Designing a minibinder against a Streptomyces WG repeat-containing protein

Target, a WG repeat-containing protein from Streptomyces (possibly a single domain of it): MTPHRPVPSAPYAVPVTGREPFGTRLALVDPEGALVRAPELGAVGPFHPDGDGGLVAPAADLAGRWGYLDGRGRWLDAPGLEWTGAFDGAGLSRFRRAGLFGYADASGAPVVPARFTGAEEFHHGLAAVRTEAAPATRIPRAGW

Starting minibinder: MSLEDRIVELIRRILYRKYKEEFVRQYRKKKGNATRDMAEETFDMVFDSAFKVLEIKLRKELRQ

Predicted structure:
Amino acid sequence: MTPHRPVPSAPYAVPVTGREPFGTRLALVDPEGALVRAPELGAVGPFHPDGDGGLVAPAADLAGRWGYLDGRGRWLDAPGLEWTGAFDGAGLSRFRRAGLFGYADASGAPVVPARFTGAEEFHHGLAAVRTEAAPATRIPRAGW
Amino acid sequence: MSLEDRIVELIRRILYRKYKEEFVRQYRKKKGNATRDMAEETFDMVFDSAFKVLEIKLRKELRQ
């Protein structure tokens, strides 16, 4: 039986239009420079372990629709969210749908549904959230 | 911390400061309902990707 293998090296995004440091199209390449994904992305966040030996990252297509990519640069599901954030130390990503924030796990599944008008990353098992009618409150990660 | 690391980090900080506020302004203008937090985090994603490419080139030049 082989021991646990380390997580594969993450691909990284390169701007293709190249004239500005923040190009309009991003491709993904592996550490050897081989193309992992064609330059059809508008944004790519950092890759994070998915807990199952692979990787996940928030990303957007060129139409500004957000979702999550796996370590081979393929969408976990068709992108359609207003925004997805980087995964935090708790393994959660804030996302926005219909003007409201929720939190997704590393499989891209919502563990806190889109409900809050404001949301922060989790720190120490808690996240500050807001509804339109209430001041900021904190929610525990344990409700997922 | 090596001299190479110090030079790369200085350049990173200068470019980060230079582009952040304009990016955030343009992002929020284009997406009128974007919060500042969304725009800032998006900038961090895009900047990290672009700077990694520049960093590789800078380190090659500095090692010659």

All structures and effects described here are computed, and none has been confirmed by experiment.

If we substitute E to K at position 41, in the binder's second helix, does predicted binding go down? Yes, it drops sharply against the starting design, our first reference. Binder E41 rests against target W83 and G85, hydrogen bonds to the backbone of A86 and forms a salt bridge with R94, although it also lies near the target's negatively charged E121. The mutant cannot be placed on the target with confidence, so its contacts are unknown. Lysine probably suffers both from losing the acid's partners and from bringing a positive charge up to R94. The reference keeps E41.

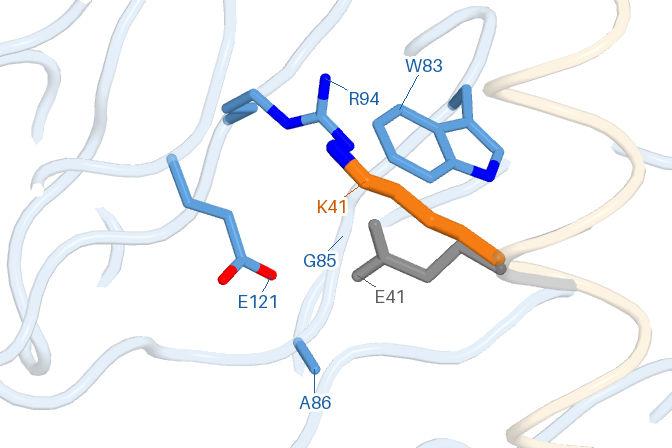
E to K at binder position 41, laid onto the reference's pose, with the old side chain in gray, the new one in orange and target W83, G85, A86, R94 and E121 in blue. Throughout, dashed lines are the polar contacts of just the one model drawn; the text follows the consensus of the predictions, so the two can differ.

Is predicted binding preserved, improved or reduced following A to M at position 50, further along the same helix? It is preserved. Binder A50 touches P21 in a target loop, and the longer methionine keeps that contact while also reaching target P15. There is evidently room for a larger side chain here, but the added nonpolar contact brings no clear benefit, and the substitution is not carried forward.

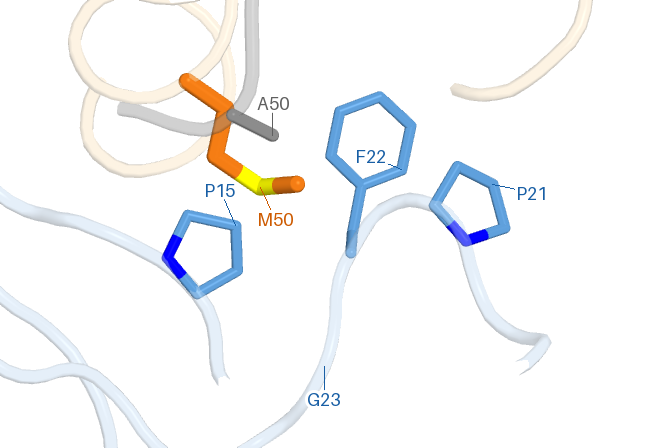
A to M at binder position 50, shown with target P15, P21, F22 and G23.

How does the mutant with E to L at position 41 fare against the reference? It is predicted to fare worse. Leucine could in principle lie against target W83, but it can neither pair with R94 nor hydrogen bond to the backbone of A86, as the glutamate does. No reliable pose emerges for this mutant. Since a neutral residue also falls short, the likely lesson is that the acid contributes something of its own. E41 stays.

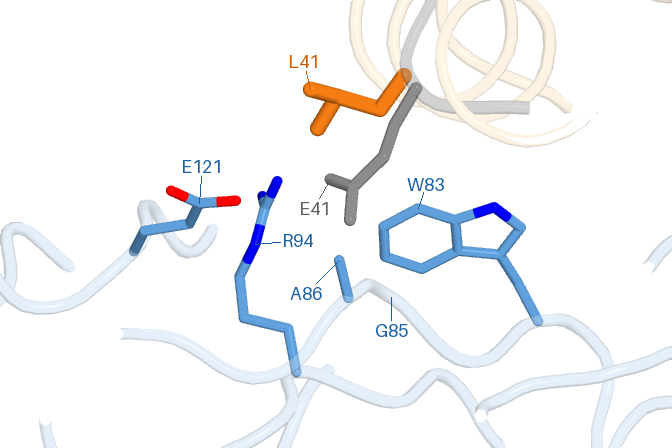
E to L at binder position 41, shown with target W83, G85, A86, R94 and E121.

If we introduce V to I at position 46, in the middle of the second helix, does predicted binding go down? No, it holds steady. Binder V46 sits against the ring of target F22, and isoleucine does the same while also touching target A43. Both side chains are branched and nonpolar, and this spot appears to accept either. With nothing clearly gained, the reference keeps its valine.

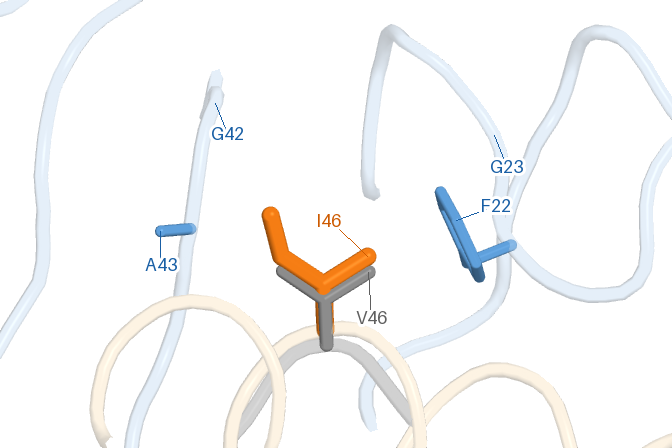
V to I at binder position 46, shown with target F22, G23, G42 and A43.

Is binding expected to be preserved, improved or reduced after S to K at position 49, one helical turn on? It is reduced. The small binder S49 lies against A13 on a target strand, whereas the lysine mutant has no dependable pose to inspect. A long, charged side chain may be hard to fit where a serine sits so close to the target, though this mutant cannot separate size from charge. S49 is retained.

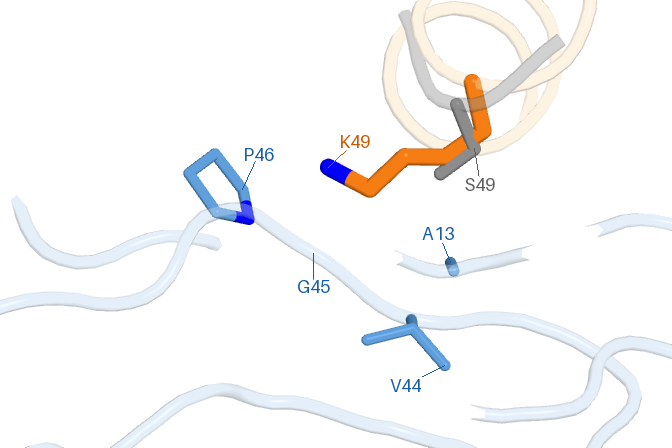
S to K at binder position 49, shown with target A13, V44, G45 and P46.

How does M to A at position 38, early in the second helix, compare with the reference? It is predicted to fare far worse. Binder M38 nestles against target W83, R96 and F101, where a flexible, nonpolar side chain can mold itself to the aromatic rings and the arginine's long stem. Alanine is probably too short to fill that space, and the modelled complex becomes uncertain. The methionine looks like an anchor, and it stays.

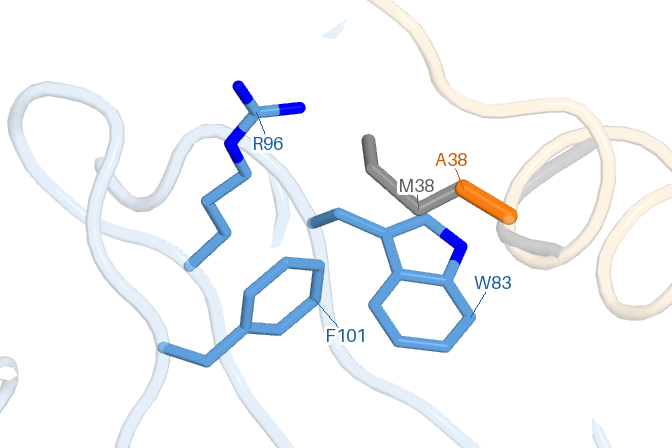
M to A at binder position 38, laid onto the reference's pose and shown with target W83, R96 and F101.

If we make the substitution K to R at position 52, later in the second helix, does predicted binding go down? No, it goes up. Binder K52 leans on target Y12. Arginine keeps that contact and adds a hydrogen bond to the backbone of target A13. The charge is unchanged, so the gain plausibly comes from arginine's broad, flat tip, which offers more ways to donate a hydrogen bond. This mutant becomes the reference.

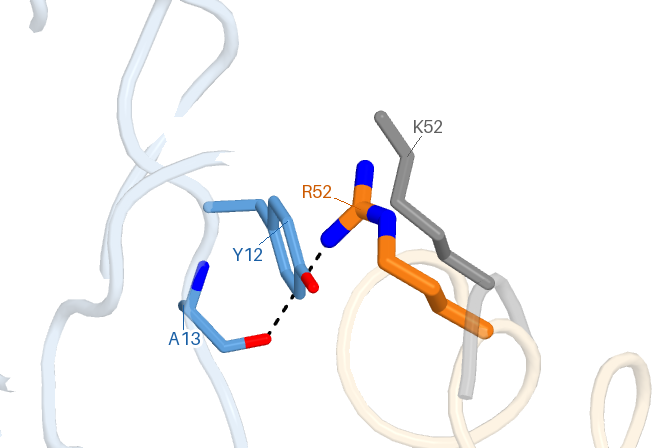
K to R at binder position 52, shown with target Y12 and A13.

Is predicted binding preserved, improved or reduced following A to H at position 50? It is greatly improved. In the current reference, binder A50 touches only target F22. Histidine settles against target P15, R19, E20, P21 and T24, hydrogen bonding to the backbone of G18, R19 and E20 and also to T24. The surroundings adjust as well: binder E22 and Q26 take over contact with target F22 from binder F43 and V46, and binder S49 meets target L26.

Methionine added bulk at this position to no effect, which suggests that the target loop rewards a ring able to both pack and hydrogen bond. The mutant, now carrying H50 and R52, is the new reference.

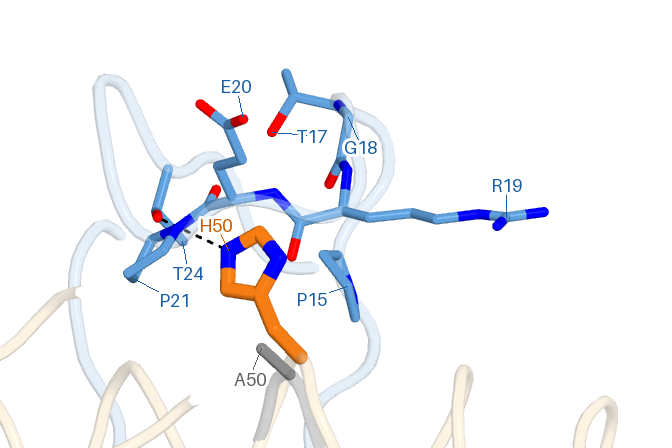
A to H at binder position 50, shown with target P15, T17, G18, R19, E20, P21 and T24.

How does the mutant with E to I at position 41 fare against this reference? It is predicted to fare worse. Isoleucine still touches target W83, but the salt bridge to R94 and the hydrogen bond to the A86 backbone are gone. Elsewhere, binder M45 picks up target P58 and binder V53 picks up target V14, while binder T35 loses target F101. Relieving the like-charge approach to target E121 apparently does not repay the lost polar interactions, so E41 remains.

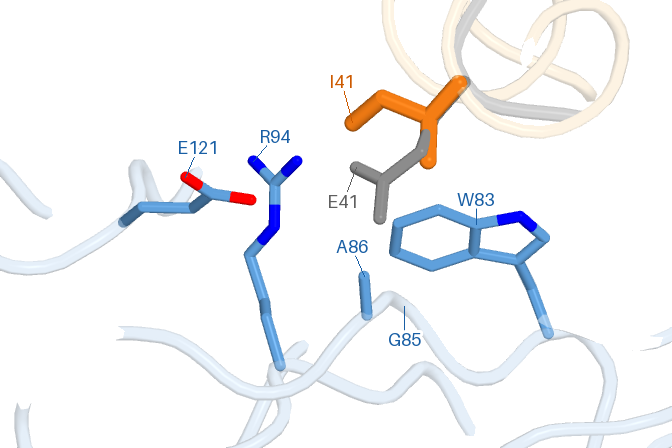
E to I at binder position 41, shown with target W83, G85, A86, R94 and E121.

If we introduce V to L at position 53, toward the end of the second helix, does predicted binding go down? Yes, it drops. Valine and leucine both contact target P15, and the only contact lost is a distant one, between binder Q26 and target F22. The longer leucine might nudge the binder out of position, but the contacts do not really explain the result. The reference keeps V53.

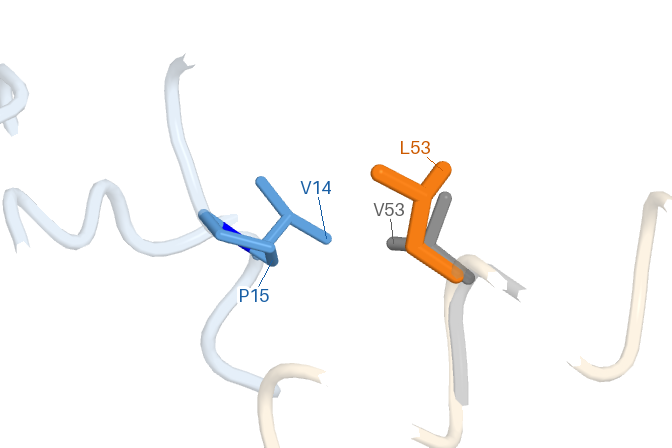
V to L at binder position 53, shown with target V14 and P15.

Is binding predicted to be preserved, improved or reduced after E to F at position 22, in the binder's first helix? It is reduced. Binder E22 lies against the target's F22, so an aromatic replacement might seem a natural partner, yet the new ring makes no lasting contact with the target. Binder V46, F47 and H50 meet the target's F22 instead, binder Q26 loses it, and H50 no longer packs against target T24. The substitution seems to disturb the fit around this loop, and it is set aside.

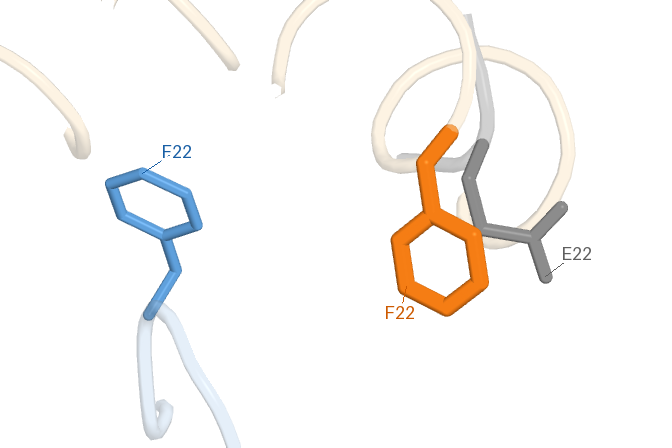
E to F at binder position 22, shown with the target's own F22.

How does K to H at position 31, in the loop between the binder's helices, compare with the reference? It is predicted to fare better. Binder K31 touches target G64 and hydrogen bonds to its backbone, while histidine only grazes that residue. The contacts therefore do not account for the gain, and an effect on the shape of the binder's loop is only a guess. H31 joins H50 and R52 in the reference.

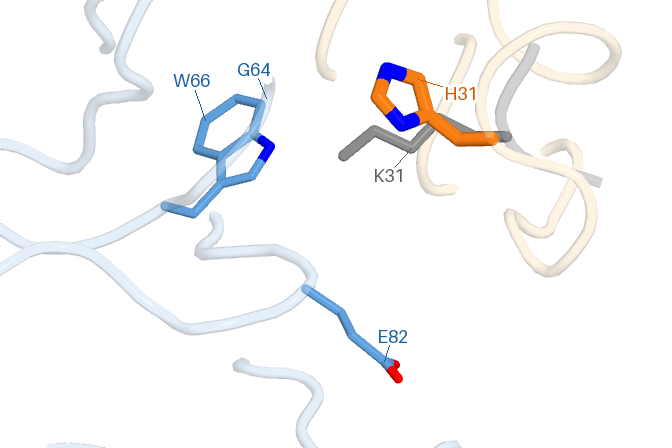
K to H at binder position 31, shown with target G64, W66 and E82.

If we substitute H to L at position 50, does predicted binding go down? Yes, it drops steeply. Leucine retains only target P15, giving up the histidine's packing against R19, E20, P21 and T24 and its hydrogen bonds to T24 and the backbone of G18 and R19. The first helix loosens too, as binder Y19 loses target E20 and P21 and binder E22 loses target F22. Together with the alanine and methionine results, this suggests that nonpolar packing alone cannot hold the target loop as histidine does. H50 stays.

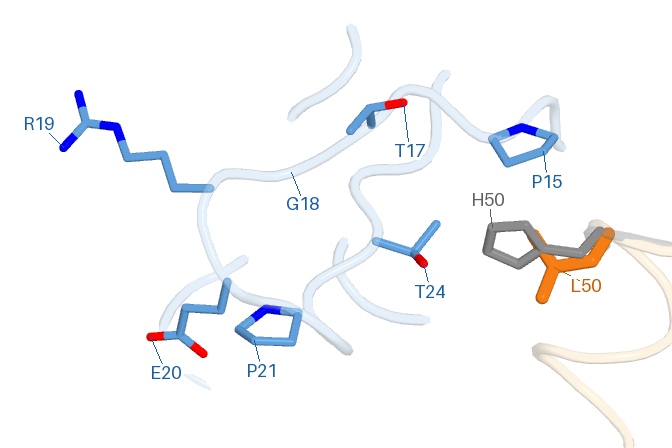
H to L at binder position 50, shown with target P15, T17, G18, R19, E20, P21 and T24.

Is predicted binding preserved, improved or reduced following F to L at position 43, in the second helix? It is greatly reduced. Binder F43 rests on target P21, a favorable pairing of an aromatic ring with proline, but leucine has no consistent target contact. Binder Y19 also loses P21, and H50 loses its hydrogen bond to the target G18 backbone. Binder S49 shifts from target L26 to A13, and binder E41 gains target G85. The phenylalanine probably helps seat the loop for its neighbors, and it is kept.

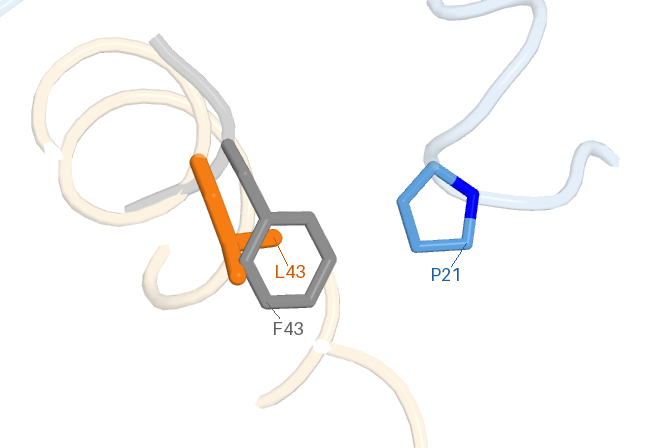
F to L at binder position 43, shown with target P21.

How does the mutant with E to W at position 41 fare against the reference? It is predicted to fare worse. Tryptophan lies against both target W83 and R94, but it replaces the glutamate's salt bridge with simple packing and lacks the hydrogen bond to the A86 backbone. Like lysine, leucine and isoleucine, it falls short, which points to a preference for an acid here. E41 is retained.

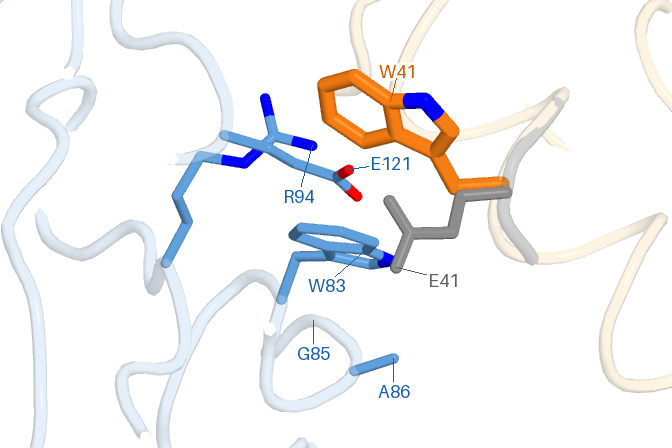
E to W at binder position 41, shown with target W83, G85, A86, R94 and E121.

If we introduce V to D at position 46, does predicted binding go down? Yes, it falls a long way. In this reference, binder V46 is tucked against target P21, T24 and A43, whereas aspartate only brushes target G23. Binder Y19 loses target E20 and P21, and binder E22 loses target F22, which H50 now touches. Since isoleucine was tolerated earlier, the likely problem is placing a charge in a largely nonpolar site with no partner for it. V46 stays.

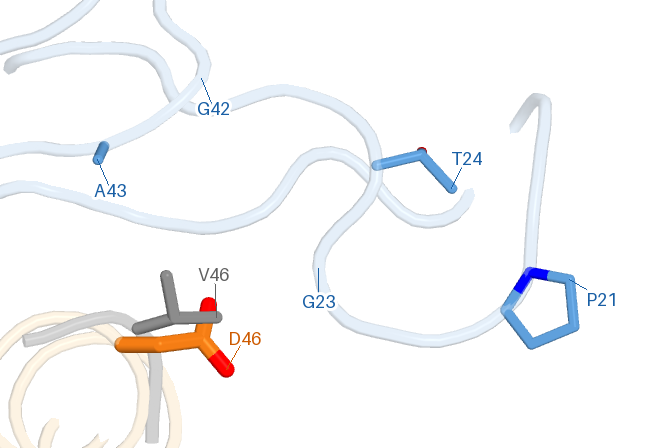
V to D at binder position 46, shown with target P21, G23, T24, G42 and A43.

The best design overall carries K to H at position 31, A to H at position 50 and K to R at position 52. It is predicted to bind far better than the starting design, with a confidently modelled interface.

Final minibinder: MSLEDRIVELIRRILYRKYKEEFVRQYRKKHGNATRDMAEETFDMVFDSHFRVLEIKLRKELRQ

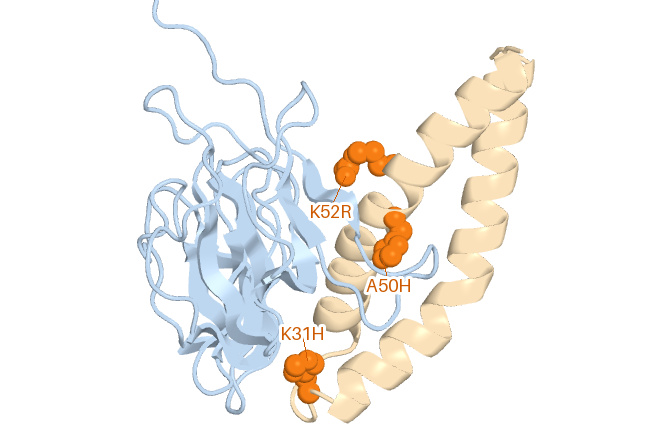
The whole final complex, with the target in pale blue, the binder in pale orange and the side chains that differ from the start as orange spheres.

For this target, the predictions favor a binder whose second helix carries most of the interface. At one end, they favor methionine at position 38 against target W83, R96 and F101, and glutamate at 41 to engage target R94 and the A86 backbone. In the middle, binder T42 hydrogen bonds to target W83 and binder M45 lies against target V44, P58 and W66, though neither position was varied.

Along the target loop from G18 to T24, the predictions favor an aromatic ring at binder position 43, a branched nonpolar residue at 46 and histidine at 50 for its combination of packing and hydrogen bonds. Binder Y19, E22, F23 and Q26 support this region by surrounding target F22. Arginine at 52 is favored for reaching the target A13 backbone, as are the compact serine at 49 and valine at 53. Histidine is preferred to lysine at 31, for reasons that remain unclear.

The predictions argue against shrinking the side chains at 38 or 43, replacing the acid at 41 with a basic or nonpolar residue, putting aspartate at 46 or lysine at 49, and trading the histidine at 50 for a nonpolar side chain. They also discourage adding hydrophobic bulk for its own sake, which brings no gain at 46 or 50 and does harm at 22 and 53.